The target is a MaoC-like domain-containing protein from Chloroflexota.

Target sequence: MTTDAFAGQRYFEDVALGDEFVENQQPTTEHVLEFLASGQGPSGGGPGGGRFSDASEAKRQGLERPIVPGTMSTAMITRIVTDWMGPLGRIVSLDVSFRRPVLHNDALRCLAVVTDAGDDALEAGGPAIVRLDLALENDRGERPVQGTAEVELPRRT

Starting nanobody, numbered sequentially like the target: QVQLQESGGGLVQAGGSLRLSCAVSGSSLSNYDTGWYRQAPGKQREFVASIEKDGSTDYRDSVKGRFTISRDNAKNTVYLQMNSLKPEDTAVYYCNALKTTDGGFEEFFAYWGQGTQVTVSS

Modelled complex:
């Protein structure tokens, strides 16, 4: 019986300490407005304005553009991890810290590095878990979102 | 209301040092995440360094090892120590204070100083 590998699937044996990857993301104004509209439900219309949709209010608050909600930023980081790990992987934990606002249309780079390839825990009889440090970096040099993830990956062997 | 006043800019030769100060009035510095930004003529304002309420710091890669951000909550002041200065560091430097709240629809207030000029000659 041959081992069936999913296309785009990452296996525990594929990961090494210090491995890095980068993915680009851009939360457009349209994406944010759609996100807010879905979260408003039948009782609302569109977004209520303010810091998430109103450029004048954002400027009054000292921001160049309206902000991306923190829950949307968490979804972006989650997706980048799930895309990296593939469909048979599982996020065991995800911790996210919001340091600065993410603005509409920010060009973001998700930076990731493997900080623990999981060999010690696996040798001790634990699951095949890899640890990642994550950041979203914008073109101004800020890292408005930082986080860590633990991901369980399937074994080839 | 919250006001930020930068000082300590000036003209310095390459390889030299400057220390910028940002005095905060109208509120306690301990309530804010703070940082330094800079803008050279014709360029977008760019991040330099930040120090959070909890003391954690972050730096633009091009200044790591040369610049140090610190804060003194008792003096209500944020500092940027700039060593090994290069002509490329020439810019107006701005202090920034950011107040956030919890939750997914957080309110962000950003307060800015008027800036202080740093000029590094070769």
């Amino acid at each position: 019986m041959t081992t069936d590998a999913f296309a785009g699937q990452r296996y525990f044996e594929d990961v090494a300490l210090g491995d890095e990857f980068v993915e680009n993301q851009q939360p457009t104004t349209e994406h944010v407005l759609e996100f807010l509209a879905s979260g408003q439900g039948p009782s609302g219309g569109g977004p209520g304005g303010g810091r998430f949709s109103d450029a004048s209010e954002a400027k009054r608050q000292g921001l160049e553009r309206p902000i991306v909600p923190g829950t949307m930023s968490t979804a972006m980081i989650t997706r980048i991890v799930t895309d990296w790990m593939g469909p048979l992987g599982r996020i065991v934990s995800l911790d996210v810290s919001f340091r600065r606002p993410v603005l509409h249309n920010d060009a973001l780079r998700c930076l990731a590095v493997v900080t623990d390839a999981g060999d010690d825990a696996l040798e001790a009889g634990g699951p095949a878990i890899v640890r990642l440090d994550l950041a979203l970096e914008n073109d101004r040099g800020e890292r408005p979102v930082q986080g860590t993830a633990e991901v369980e990956l399937p074994r080839r062997t | 209301q919250v006001q930020l006043q930068e000082s300590g800019g000036g003209l310095v030769q390459a390889g030299g040092s400057l220390r910028l100060s940002c005095a905060v009035s109208g509120s306690s510095l301990s309530n804010y995440d703070t940082g330094w930004y800079r803008q050279a003529p014709g360029k977008q304002r760019e991040f330099v360094a930040s120090i959070e309420k909890d003391g954690s710091t972050d730096y633009r890669d091009s200044v790591k090892g040369r610049f140090t951000i610190s804060r003194d909550n008792a003096k209500n002041t944020v500092y940027l120590q700039m060593n090994s200065l290069k002509p490329e560091d020439t810019a107006v430097y701005y202090c920034n204070a950011l107040k956030t709240t919890d939750g997914g629809f957080e309110e962000f207030f950003a307060y800015w100083g008027q800036g202080t000029q740093v000029t590094v000659s070769s």

Every structure and every effect on binding described here comes from computation, not experiment.

## Mutant 1

Versus the starting design, our first parent sequence, Asp54 to Tyr with Ala110 to Asp is predicted to bind far worse. In the parent, CDR2's Asp54 only grazes target Arg99, while CDR3's Ala110 makes a backbone hydrogen bond with target Gln61 and rests against Gly62. A charge may fit that close approach poorly, but the mutant has no reliable pose to inspect.

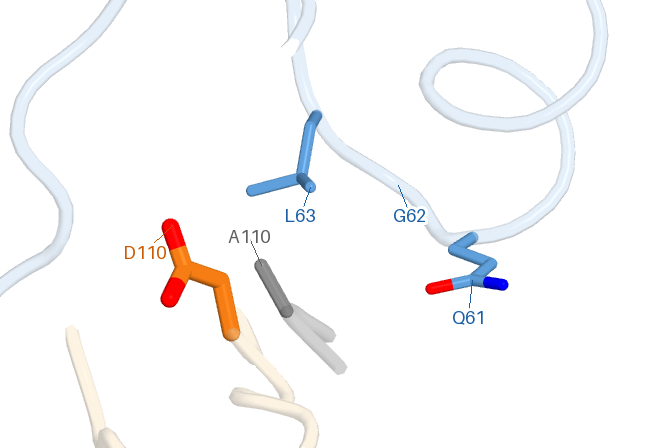
Ala110 to Asp near target Gln61, Gly62 and Leu63, with the old side chain gray, the new one orange and the target blue. The close-ups each come from a single predicted structure, whose polar contacts are dashed; the text counts only contacts that most of the models share.

## Mutant 2

Next, Glu106 to Gln with Phe109 to Tyr: predicted binding holds steady. In CDR3, residue 106 trades a backbone hydrogen bond to target Arg51 for contact with target Phe98. Tyr109 lies against target Gln61 just as the phenylalanine does. We keep the parent.

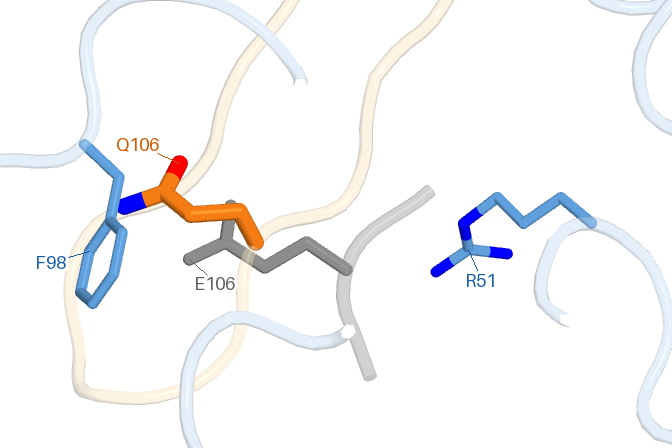
Glu106 to Gln, with target Arg51 and Phe98.

## Mutant 3

Asp33 to Leu with Phe105 to Met probably leaves the nanobody binding just as tightly. In CDR1, Leu33 makes firmer contact with target Arg100, and binder Glu52 gains a salt bridge to target Arg99. But Met105 gives up the aromatic contact with target Phe52 and merely brushes Pro42 and Arg51. Gains and losses may cancel, and the parent stays.

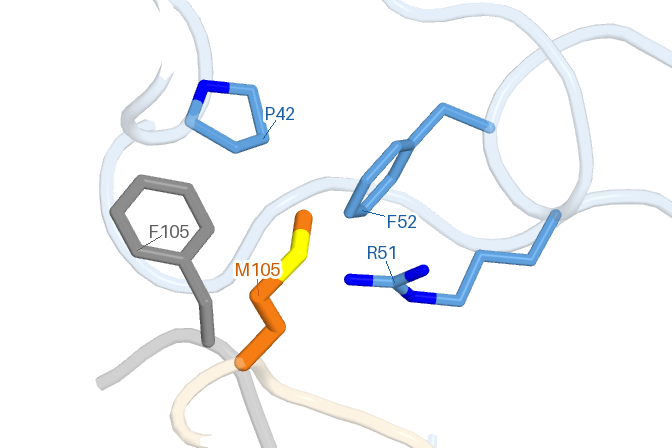
Phe105 to Met near target Pro42, Arg51 and Phe52, with the old binder laid onto the new pose.

## Mutant 4

Relative to the parent sequence, Ser56 to Leu, Asp58 to Gly and Phe109 to Tyr make the predicted interaction much weaker. No dependable pose emerges. Leucine cannot reproduce Ser56's side-chain hydrogen bonding at target Arg99, and glycine removes an acid near target Arg143. Since Tyr109 is tolerated in mutant 2, suspicion falls on these CDR2 mutations.

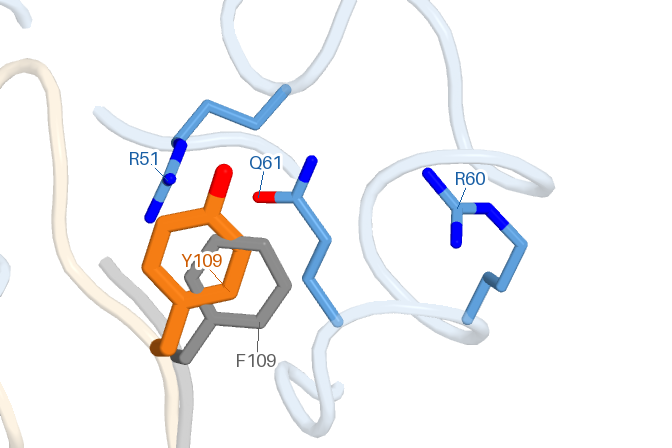
Phe109 to Tyr, with target Arg51, Arg60 and Gln61.

## Mutant 5

The Gly35 to Leu, Ser50 to Glu mutant is predicted to bind the target far worse. Both original residues are small and lightly touch target Arg100. An acid near arginine sounds attractive, but larger side chains may crowd that spot. Without a credible pose, this remains an inference.

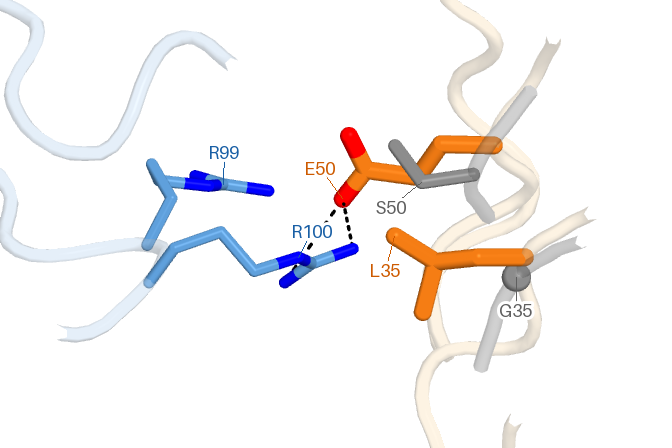
Ser50 to Glu and Gly35 to Leu, with target Arg99 and Arg100.

## Mutant 6

Here we examine Thr34 to Val with Leu98 to Tyr. Modelled binding is essentially unaffected. In CDR1, residue 34 loses its backbone hydrogen bond to target Arg100. In CDR3, Tyr98 covers target Arg100 and Pro101 as leucine does, so either bulky side chain seems to serve. The parent stands.

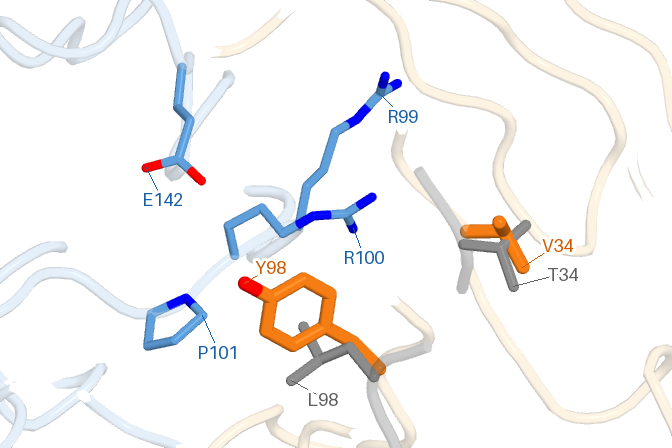
Leu98 to Tyr and Thr34 to Val, with target Arg99, Arg100, Pro101 and Glu142.

## Mutant 7

Versus the parent sequence, Gly35 to Glu, Gly104 to Val and Glu106 to Ser together bind worse in the prediction. In the parent, Gly104 has no steady target contact and Glu106 bonds to target Arg51 through the backbone. The mutant cannot be placed reliably, though we notice that it again enlarges Gly35 beside target Arg100.

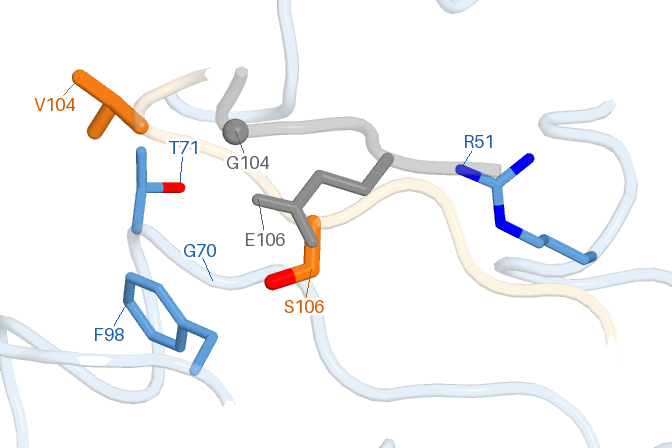
Glu106 to Ser and Gly104 to Val, with target Arg51, Gly70, Thr71 and Phe98.

## Mutant 8

Now Asp33 to His with Phe105 to Leu: computed binding stays level. His33 skims target Arg99 and Arg100 as aspartate does. Leu105 loses touch with target Phe52, and binder Trp112 loses its hydrogen bond to target Gly62. Again the ring at 105 looks dispensable, and we keep the parent.

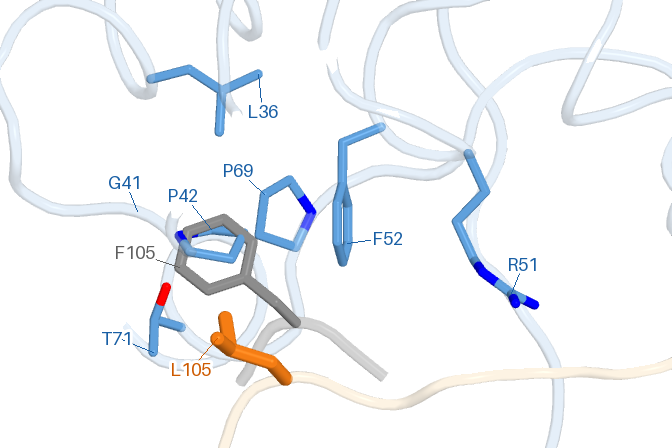
Phe105 to Leu, with target residues including Pro42, Arg51, Phe52 and Pro69.

## Mutant 9

Glu52 to Asp with Phe105 to Gly probably leaves the nanobody binding more tightly. Glu52 in CDR2 forms a salt bridge with target Arg100, whereas the shorter Asp52 engages both Arg99 and Arg100. Gly105 abandons target Phe52 and makes a backbone hydrogen bond with target Gly70, perhaps because glycine lets the loop bend closer. Either mutation could be responsible, and both enter the new parent sequence.

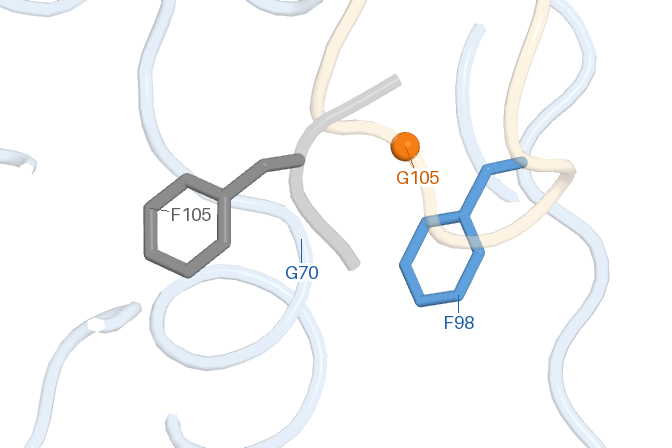
Phe105 to Gly near target Gly70 and Phe98, with the old binder laid onto the new pose.

## Mutant 10

Relative to this parent, Glu106 to Trp with Phe109 to Thr makes the predicted interaction neither stronger nor weaker. Trp106 keeps contact with target Pro42 and Phe52 and reaches Pro69 and Thr71, but loses the backbone bond to Arg51. Thr109 hydrogen bonds to target Gln61 in place of the ring contact. The added surface brings no net gain, so neither is kept.

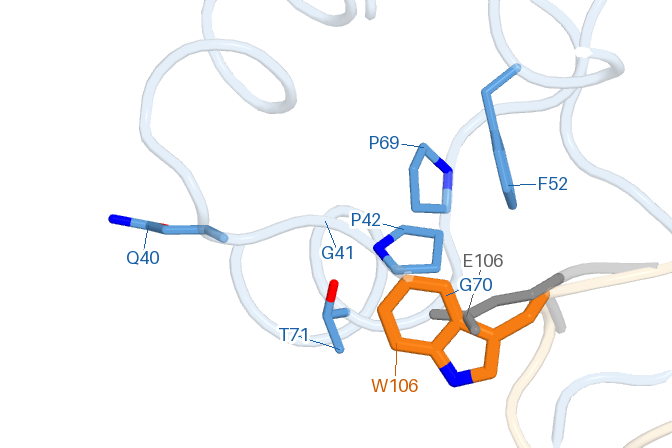
Glu106 to Trp, with target residues including Pro42, Phe52, Pro69 and Thr71.

## Mutant 11

The mutant carrying Leu98 to Asp, Phe108 to His and Phe109 to Tyr is expected to bind far worse. In the parent, Leu98 and Phe108 both press against target Arg100 and Pro101, with Phe108 also reaching Ile67. Polar replacements plausibly spoil this hydrophobic cluster, although the new pose is too uncertain to tell.

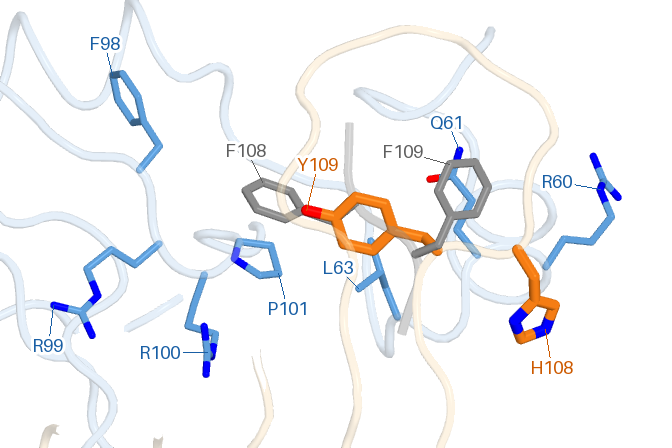
Phe108 to His and Phe109 to Tyr near target Gln61, Arg100 and Pro101, with the mutant laid onto the earlier design's pose.

## Mutant 12

Here we examine Asp33 to Trp with Ser56 to Lys. Predicted binding is greatly diminished, and no convincing pose remains. Tryptophan removes the salt bridge that Asp33 now makes with target Arg100, and lysine puts a positive charge near target Arg99. Bulk or repulsion could be at fault.

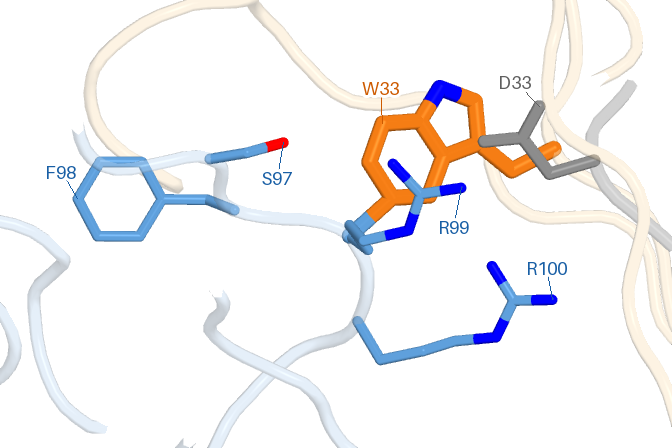
Asp33 to Trp, with target Ser97, Phe98, Arg99 and Arg100.

## Mutant 13

Versus the parent sequence, Thr100 to Arg, Gly104 to Trp and Phe109 to Tyr together are predicted to bind better. Where threonine has no steady contact, the binder's Arg100 lies against target Arg99; arginines can stack despite their like charges. Trp104 only grazes target Gly70 and Phe98, as glycine does, and Tyr109 stays on target Gln61. The arginine contact is a plausible but untested explanation. All three mutations carry forward.

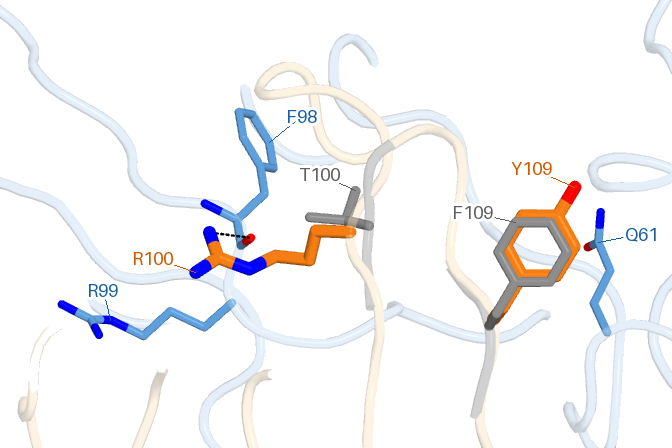
Phe109 to Tyr and Thr100 to Arg, with target Gln61, Phe98 and Arg99.

## Mutant 14

Next, Gly35 to His with binder Arg100 to Leu: predicted binding deteriorates sharply. His35 gains contact and a hydrogen bond with target Arg100, but Leu100 leaves target Arg99 and just brushes Phe98. The backbone bond from binder Gly105 to target Gly70 disappears, as does binder Arg60's bond to target Arg140. Filling position 35 may satisfy one arginine while displacing the wider interface.

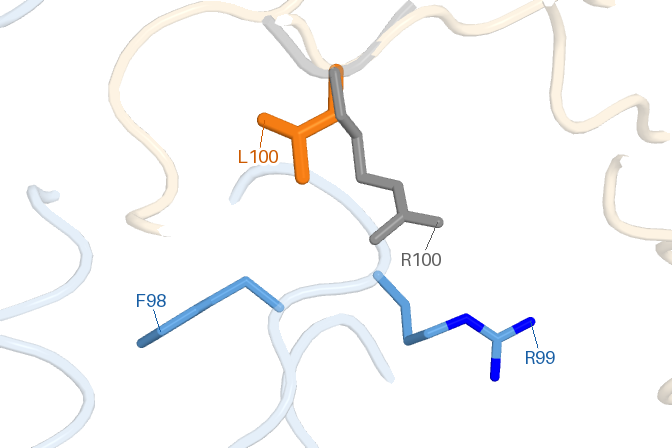
Binder Arg100 to Leu, with target Phe98 and Arg99.

## Mutant 15

Ser56 to Gln with Ala110 to His probably leaves the nanobody binding much less tightly. Both mutations enlarge small residues, Ser56 near target Arg99 and Ala110 against target Gln61 and Gly62. Crowding would fit the earlier losses involving these positions, but there is no trustworthy pose to confirm it.

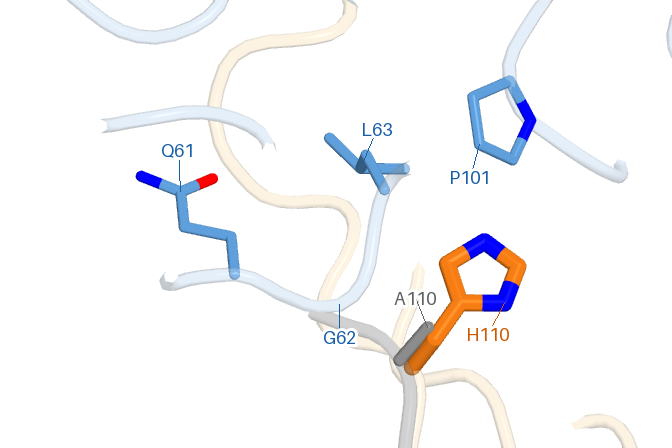
Ala110 to His, with target Gln61, Gly62, Leu63 and Pro101.

## Mutant 16

Relative to the parent sequence, binder Arg100 to Gln, Gly103 to Ser and Ala110 to Ser leave the modelled interaction about as strong. Ser110 preserves alanine's contacts, and residue 103 still skims target Phe98. Gln100 leaves target Arg99, which binder Phe108 now touches, while Glu106 replaces Gly105 in bonding to target Gly70. The parent stays. Binder Arg60 also loses its bond, so mutant 14's losses largely recur without the penalty, pointing toward His35 there.

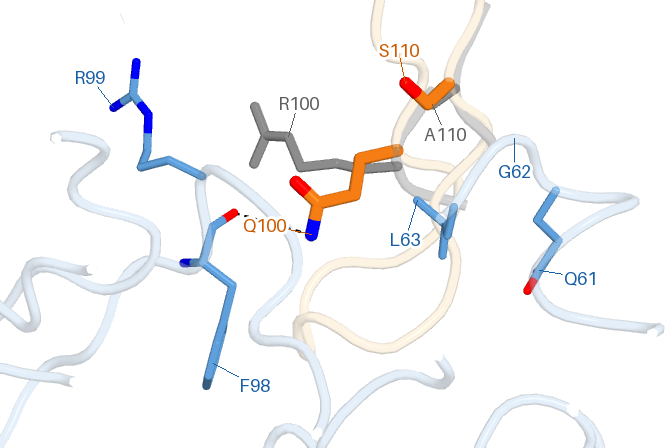
Ala110 to Ser and binder Arg100 to Gln, with target Gln61, Gly62, Phe98 and Arg99.

## Mutant 17

The Thr34 to Ile, Tyr109 to Ile mutant is predicted to bind about as well as the parent, which we keep. Ile34 loses the backbone bond to target Arg100, while Ile109 still meets target Gln61, so a ring seems unnecessary there. In the framework, Gln44 gains a hydrogen bond to target Asp139 as Arg60 loses its bond to target Arg140.

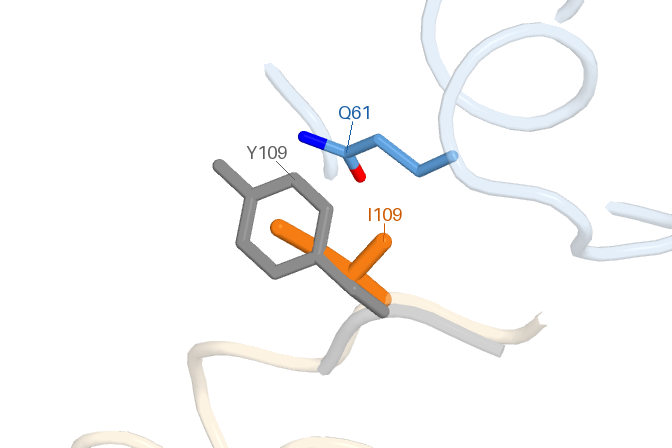
Tyr109 to Ile, with target Gln61.

## Mutant 18

Here we examine Thr101 to Val with Ala110 to Ser. Predicted binding is enhanced, and both are kept. Residue 101 has no steady target contact before or after, and Ser110 retains the backbone bond to target Gln61 and the contact with Gly62. Binder Phe108 gains contact with target Ile67, while binder Arg60 releases target Arg140. These contacts do not clearly explain the gain.

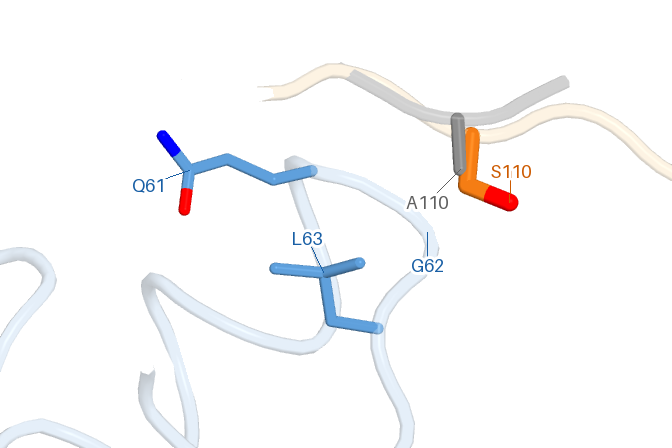
Ala110 to Ser, with target Gln61, Gly62 and Leu63.

## What this target wants

Mutant 18 is the best design overall, predicted to bind far better than the start. It carries Glu52 to Asp, Thr100 to Arg, Thr101 to Val, Gly104 to Trp, Phe105 to Gly, Phe109 to Tyr and Ala110 to Ser.

Final sequence: QVQLQESGGGLVQAGGSLRLSCAVSGSSLSNYDTGWYRQAPGKQREFVASIDKDGSTDYRDSVKGRFTISRDNAKNTVYLQMNSLKPEDTAVYYCNALKRVDGWGEEFYSYWGQGTQVTVSS

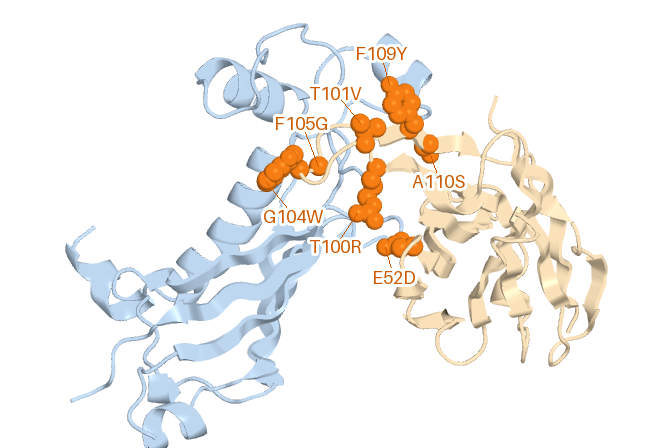
The final complex, with the target pale blue, the binder pale orange and the side chains that differ from the start as orange spheres.

The predictions favor a binder built around target Arg99, Arg100 and Pro101. Acidic Asp52 and Asp54 pair with Arg99, polar Tyr37 and Asn96 hydrogen bond to the target's Arg100, and hydrophobic Leu98 and Phe108 cover it and Pro101. Framework Tyr37, Gln44 and Phe47, never varied, hold the target loop from Asp139 to Glu142.

Along CDR3, the models favor glycine at 105 bonding to target Gly70, and a small residue at 110 against target Gln61 and Gly62. Between them, binder Glu106 and Glu107 engage target Arg51, while positions 106 and 109 accept varied side chains.

The predictions argue against enlarging Gly35 or Ser56, putting Asp or His at 110, and making 98 and 108 polar together. Each of those changes comes with other mutations, so treat them as warnings about likely causes.